# Side-chain swaps in a nanobody against an IrrE-like domain

An exposed strand beside a helical surface poses a mixed chemical problem: backbone groups need hydrogen-bond partners, greasy side chains need cover, and nearby charges need water or a counter-charge. Such is the site on this target, an IrrE N-terminal-like domain-containing protein from Pseudomonadaceae.

Target sequence: MIVSTQKAVEFAKQALQLAWDGNLPVKPEVIAQALVVFKKDDATGAVENVPIRVRRQNSFSLGTASGQASLENTSEGWAYFCDYNGDEISYRNRFTVAHELGHVLLRHVHEGKNRLRDSTFGNSDPVERAANTFAAELIMPEQKVREMFIGSPTVQQLAEAFGVSNAAMSYRLQNLGLVR

Starting nanobody: DVQLVESGGGLVQPGGSLRLSCAASGFTSSLKAMGWFRQAPGKEREFIGAIVLSSGSTYYADSEQGRFTISRDNSKNTLYLQMNSLRPEDTAVYYCAKFGDDEDSKTWVYGRNYWGQGTLVTVSS

Folding the sequences together gives this model.
Amino acid sequence: MIVSTQKAVEFAKQALQLAWDGNLPVKPEVIAQALVVFKKDDATGAVENVPIRVRRQNSFSLGTASGQASLENTSEGWAYFCDYNGDEISYRNRFTVAHELGHVLLRHVHEGKNRLRDSTFGNSDPVERAANTFAAELIMPEQKVREMFIGSPTVQQLAEAFGVSNAAMSYRLQNLGLVR
Amino acid sequence: DVQLVESGGGLVQPGGSLRLSCAASGFTSSLKAMGWFRQAPGKEREFIGAIVLSSGSTYYADSEQGRFTISRDNSKNTLYLQMNSLRPEDTAVYYCAKFGDDEDSKTWVYGRNYWGQGTLVTVSS
Repeated sequence: MIVSTQKAVEFAKQALQLAWDGNLPVKPEVIAQALVVFKKDDATGAVENVPIRVRRQNSFSLGTASGQASLENTSEGWAYFCDYNGDEISYRNRFTVAHELGHVLLRHVHEGKNRLRDSTFGNSDPVERAANTFAAELIMPEQKVREMFIGSPTVQQLAEAFGVSNAAMSYRLQNLGLVR
Repeated sequence: DVQLVESGGGLVQPGGSLRLSCAASGFTSSLKAMGWFRQAPGKEREFIGAIVLSSGSTYYADSEQGRFTISRDNSKNTLYLQMNSLRPEDTAVYYCAKFGDDEDSKTWVYGRNYWGQGTLVTVSS
């Protein structure tokens, strides 16, 4: 289980390198579904390829959570699921999918265990912080943000380019040290 | 921005041997493992084996039964697949792949949609 924010950035960069086509906005659902988690059973030598799927849910199924990550046995075998609330607006859905993918790739998800994302407001949980760090790097890649910041854009112009809320972009810029 | 180019495929008789090469170019500190897949006509892509770049540890699918060996030459940034005792059912396009790694090297991640041309191996008399 990975809770280091430095490792969260590294794993987000790996996901981008393995599955991103280089275009903005980053589509985390496309990235997630292009990735496969590979595991080898040391005792048997058997290889398990576990796909990652993105699944639209609703407020009835999720309650107050914006999303969740799980490992489930389906008729086609084991799969990770990144669930999002389809009742929410699209840029929130995108961040939610990236956040849940973070839980999957940072190894926060085990058989029968769900990671419900409580709205992240005021959350200081190291697990949730790592998933948020992963999500921020995935949908607002540092290199791309710095490249575009050179042109002195408004926060709104950046937010539109990356497909995120103004609040998310502002927080990203502060975290990268580009603004106060 | 690591680019992988497979080579060394060709026609070989049953019982023969062949060594495939995967030339890596570019630079990435975020990828820690490499490996081989193959795809026979009409079949799904099949994992062959992988090597962890930092330790040199190797992992093989059960189906290979010790006939295949993965190695690398750090001075040339090259991954090899040595295939011995080849059989007609080994006929496939062979792909080199890169993996994201975790700290314990038991769980890797790969991208299913970003494959090169591969190198064709045909085992036939």

All structures and binding changes here are computed, not measured in the lab. Numbering is sequential along each chain rather than by an antibody scheme. Each design makes one swap in the baseline, the best sequence so far, beginning with the starting nanobody.

## 1. E103W

Is the nanobody predicted to bind worse after E103W? No, about the same, so the baseline stays. Glu103, in the binder's CDR3 loop, lies against target Lys7, whereas the large indole reaches target Met1, Ile2 and Arg107. Meanwhile, in the CDR1 loop, Thr28 leaves target Gln17 and Ser30 loses its backbone hydrogen bond to target Gln14. Gains and losses may cancel.

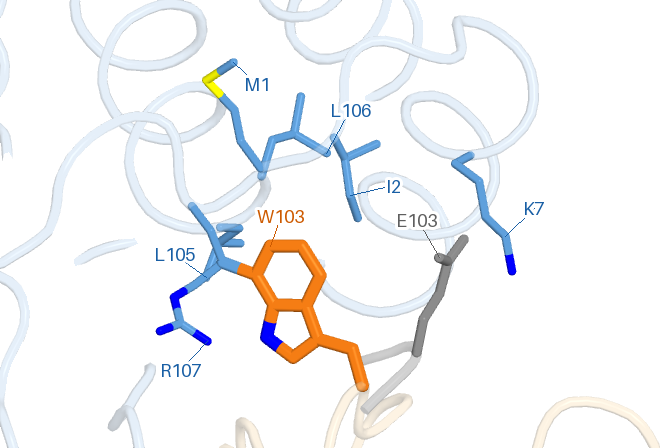
E103W, with the old side chain gray, the new one orange, and target residues including Met1, Ile2, Lys7 and Arg107 blue. Throughout, dashed lines are the polar contacts of just the one model drawn; the text follows the consensus of the predictions, so the two can differ.

## 2. Y114V

Does Y114V bring stronger predicted binding? No, it roughly matches the baseline and is not kept. Tyr114 in CDR3 covers target Leu18 and Ala19 and hydrogen-bonds to the Ala19 backbone, while valine only grazes Leu18. The tyrosine's contacts appear dispensable, though new backbone bonds elsewhere, to target Gln17 and Arg107, may compensate.

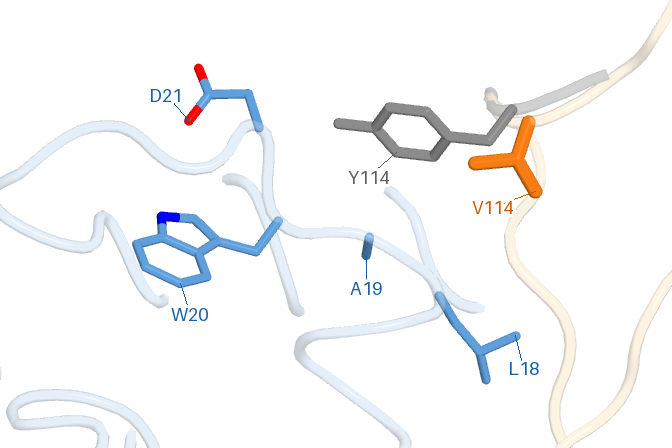
Y114V beside target Leu18, Ala19, Trp20 and Asp21.

## 3. W108Y

Does W108Y help or hurt? It hurts predicted binding badly. Trp108 in CDR3 pairs its backbone with that of target Phe38 and rests against the same residue. The variant cannot be placed reliably, so its contacts are unknown. Perhaps the smaller ring gives too little support to the backbone pairing.

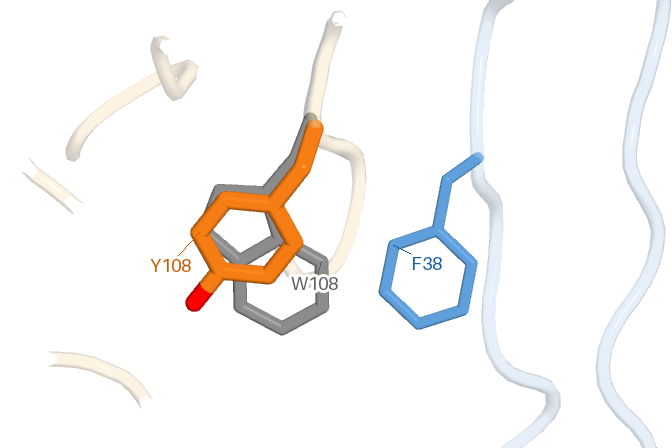
W108Y beside target Phe38.

## 4. R112Y

Is R112Y good or bad for modelled binding? Very bad. Arg112 in CDR3 hydrogen-bonds to the backbone of target Gln33, pairs backbones with target Ala34, and lies across Ala34 and Val36. Tyrosine replaces a flexible, charged donor with a rigid ring, and no dependable complex emerges.

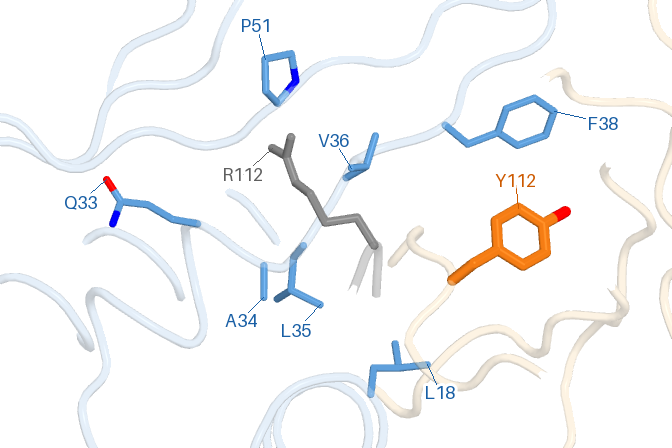
R112Y laid onto the baseline's pose, near target Gln33, Ala34 and Val36.

## 5. T28S

Would the T28S design be expected to bind more weakly or more strongly? Probably neither, and the baseline stands. Serine in CDR1 retains threonine's hydrogen bond to target Gln17 but not its packing there, suggesting that the methyl group adds little.

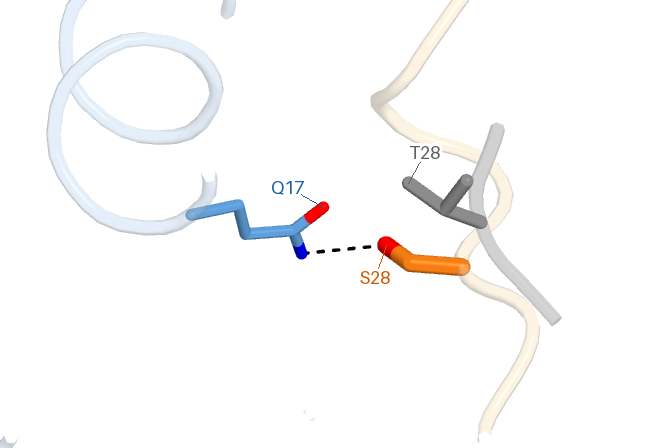
T28S beside target Gln17.

## 6. R112V

Should R112V be avoided? Yes, predicted binding drops sharply, leaving no trustworthy pose. Valine could in principle suit the nonpolar target residues Ala34 and Val36, but its short side chain cannot reproduce arginine's hydrogen bond to target Gln33.

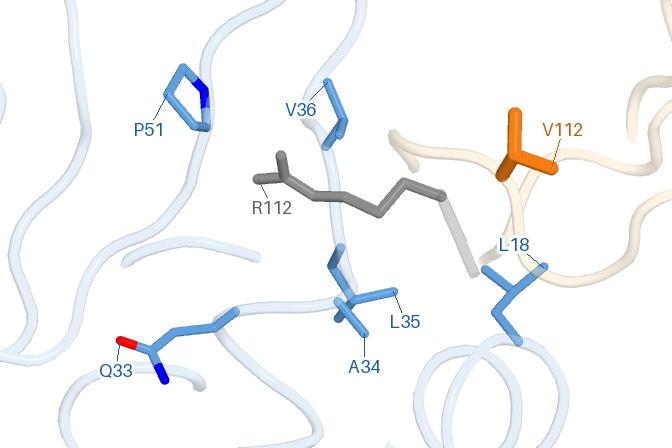
R112V laid onto the baseline's pose, near target Gln33, Ala34 and Val36.

## 7. R112L

Is the nanobody predicted to bind worse after R112L? Yes, far worse, and its placement is again uncertain. Leucine better imitates the hydrocarbon stem that arginine lays on target Ala34 and Val36, so greasy bulk alone seems insufficient.

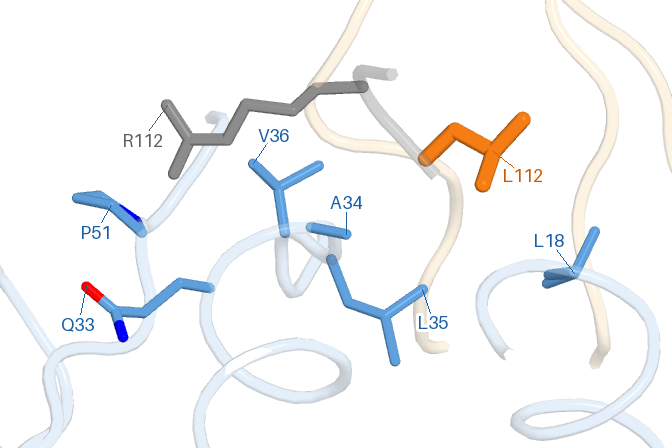
R112L near target Gln33, Ala34, Val36 and Pro51.

## 8. T28H

Does T28H strengthen computed binding? No, it stays about level, and the swap is set aside. Histidine both touches and hydrogen-bonds to target Gln17, as threonine does. Together with serine, it suggests that this CDR1 position accepts polar side chains of varied size.

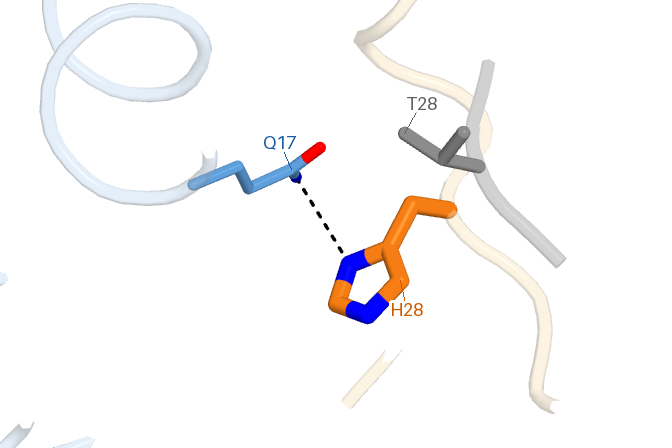
T28H beside target Gln17.

## 9. E103Q

Does E103Q help or hurt? Neither, by prediction, so glutamate remains. Neutral glutamine only brushes target Lys7, where glutamate packs, and binder Thr107 gains contact with target Arg107. The negative charge at binder position 103 seems to matter little.

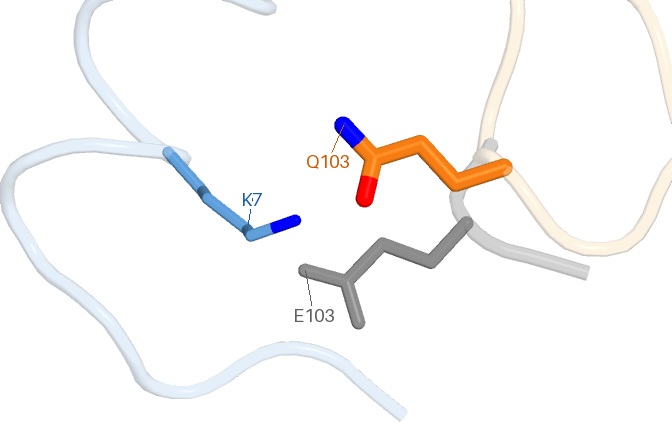
E103Q beside target Lys7.

## 10. E103L

Is E103L good or bad for predicted binding? Neither, and the baseline holds. Leucine leaves target Lys7 for Phe11 and Arg107, and the aromatic ring is a natural partner for it. Other CDR3 contacts form too, but binder Asp102 loses its salt bridge to target Arg107, which may offset them.

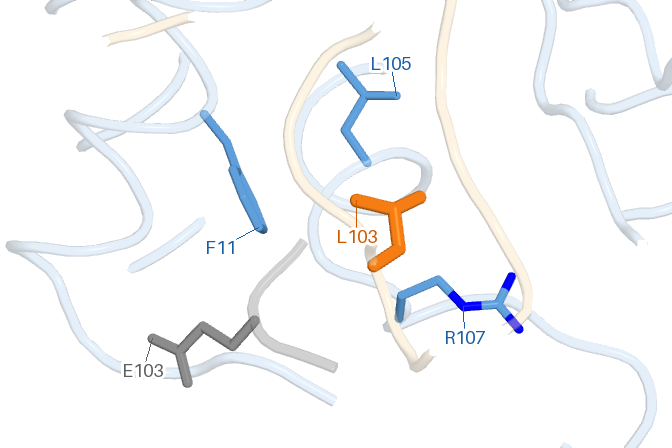
E103L near target Phe11, Leu105 and Arg107, with the old binder laid onto the new pose.

## 11. G111N

Would the G111N design be expected to bind more weakly or more strongly? More strongly, and it becomes the baseline. Gly111 in CDR3 only skims target Leu18, Ala34 and Leu35. Asparagine reaches the backbone of Leu18 with a hydrogen bond, plausibly tying the strand-pairing part of CDR3 to the target's helix. The gain comes even though binder Thr28 leaves target Gln17 and binder Ser30 loses its bond to target Gln14.

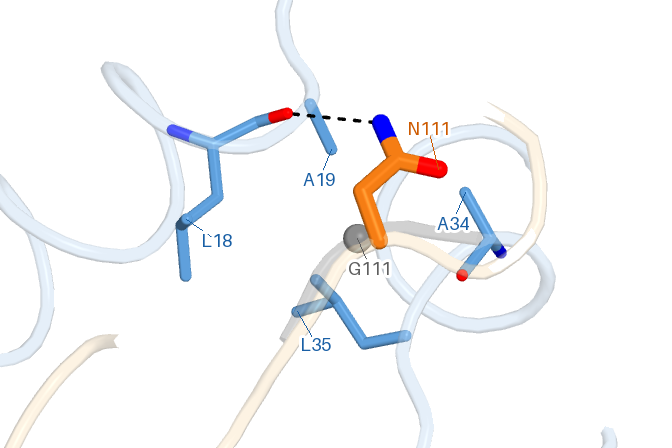
G111N among target Leu18, Ala19, Ala34 and Leu35.

## 12. F99L

Should F99L be avoided? No, it boosts predicted binding and joins G111N in the baseline. Phe99 in CDR3 makes only glancing contact with target Leu18, whereas leucine settles against target Phe38. Binder Leu31 and Phe47 also gain contact with target Gln14 and Val47, respectively. A smaller hydrophobic side chain may let the surfaces fit more snugly.

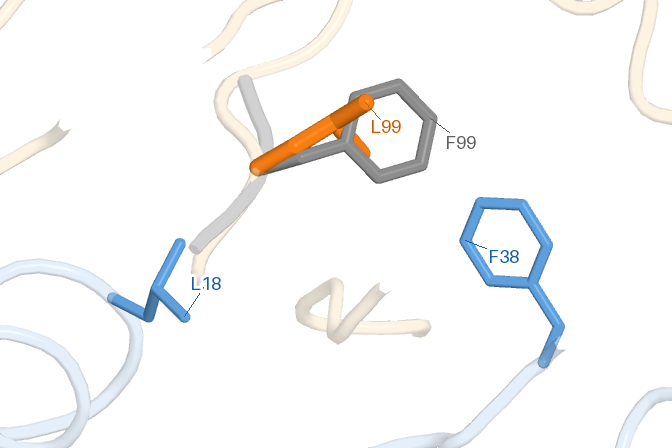
F99L with target Leu18 and Phe38.

## 13. R112F

Is the nanobody predicted to bind worse after R112F? Yes, so arginine stays. Phenylalanine preserves the backbone pairing with target Ala34 and the contact with Val36, but loses the packing on Ala34 and the hydrogen bond to Gln33. Its ring has no donor to offer a backbone carbonyl.

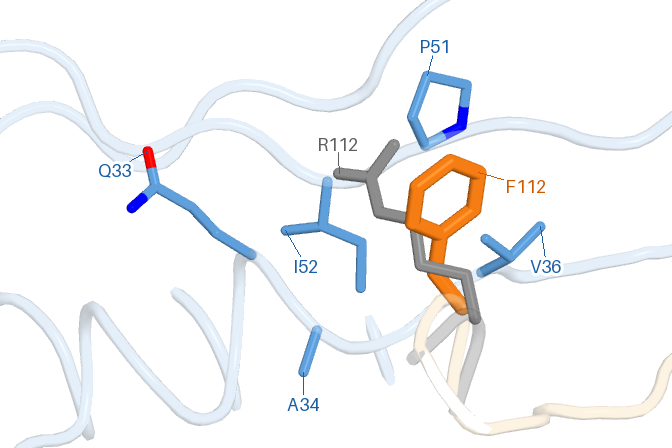
R112F near target Gln33, Ala34 and Val36.

## 14. R112T

Does R112T bring stronger modelled binding? No, it weakens binding. Threonine retains arginine's contacts with target Ala34 and Val36 but lacks the bond to target Gln33. That points to the reach of arginine's polar tip, although binder Ser30 and Leu31 also lose contact with target Lys13 and Gln14.

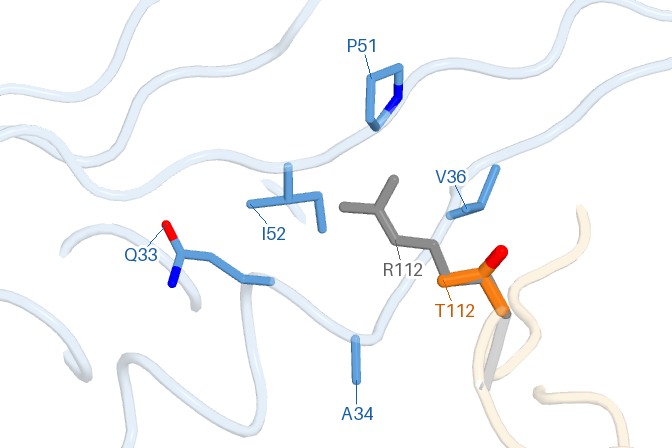
R112T near target Gln33, Ala34 and Val36.

## 15. L99E

Does L99E help or hurt? It greatly hurts computed binding. Glutamate touches target Phe38 just as leucine does, but drawing a carboxylate out of water and against a nonpolar ring is probably costly. CDR1 also loses packing on target Lys13, Gln14 and Gln17, while gaining a hydrogen bond to Gln17.

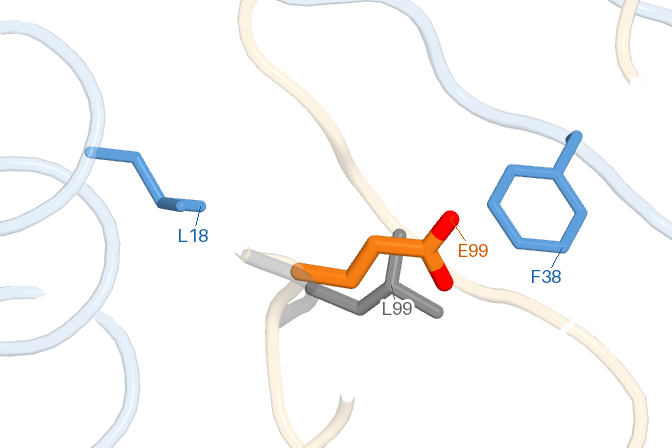
L99E with target Leu18 and Phe38.

## 16. D101Y

Is D101Y good or bad for predicted binding? Good, and it enters the baseline. Either residue at this CDR3 position hydrogen-bonds to target Gln14 through its own backbone. Binder Lys32 replaces Leu31 against that glutamine, Leu31 also leaves target Leu18, and binder Asp102 loses its salt bridge to target Arg107. These contacts do not explain the gain.

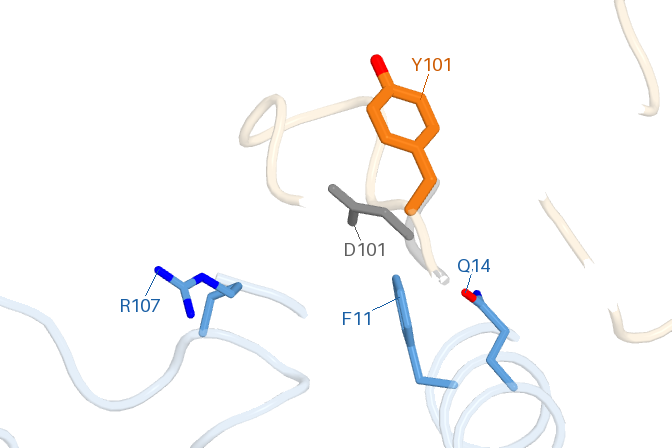
D101Y near target Phe11, Gln14 and Arg107.

## 17. S30E

Would the S30E design be expected to bind more weakly or more strongly? Probably neither, so serine stays. Glutamate in CDR1 keeps serine's contact with target Lys13 and adds Gln17, but forms no salt bridge with the lysine. In the binder's framework, Tyr60 loses its backbone hydrogen bond to target Lys40.

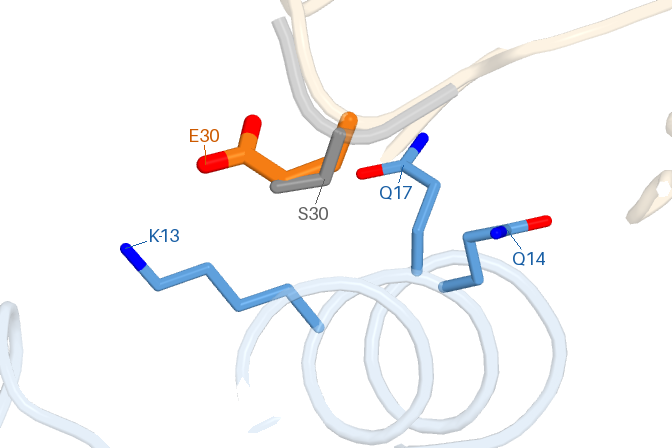
S30E beside target Lys13, Gln14 and Gln17.

## What this target wants

The best design carries G111N, F99L and D101Y. Its modelled interface is confident, and it is predicted to bind far better than the start.

Final nanobody: DVQLVESGGGLVQPGGSLRLSCAASGFTSSLKAMGWFRQAPGKEREFIGAIVLSSGSTYYADSEQGRFTISRDNSKNTLYLQMNSLRPEDTAVYYCAKLGYDEDSKTWVYNRNYWGQGTLVTVSS

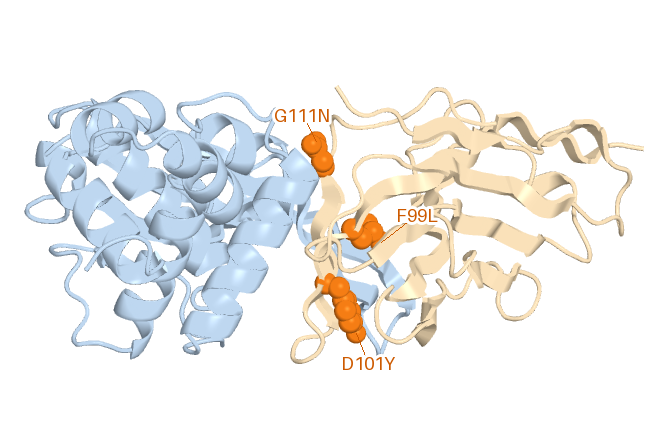
The final complex, with the target pale blue, the binder pale orange, and side chains that differ from the start as orange spheres.

The predictions favor a CDR3 that runs along the target's exposed strand, with binder Trp108, Tyr110 and Arg112 pairing backbones with target Phe38, Val36 and Ala34. Side chains matter along this stretch: tryptophan far outranks tyrosine at 108, and arginine beats every replacement tried at 112, probably in part by reaching the backbone of target Gln33. Binder Val109 and Tyr110 cover nonpolar target residues, though no swap tests them.

Around this core, the predictions favor a binder with asparagine at 111 to bond with the backbone of target Leu18, leucine at 99 against target Phe38, and tyrosine at 101, for unclear reasons. Binder positions 28, 30, 103 and 114 tolerate the swaps tried without benefiting. The changes they argue against are shrinking binder Trp108 to tyrosine, replacing Arg112, and placing a negative charge at 99.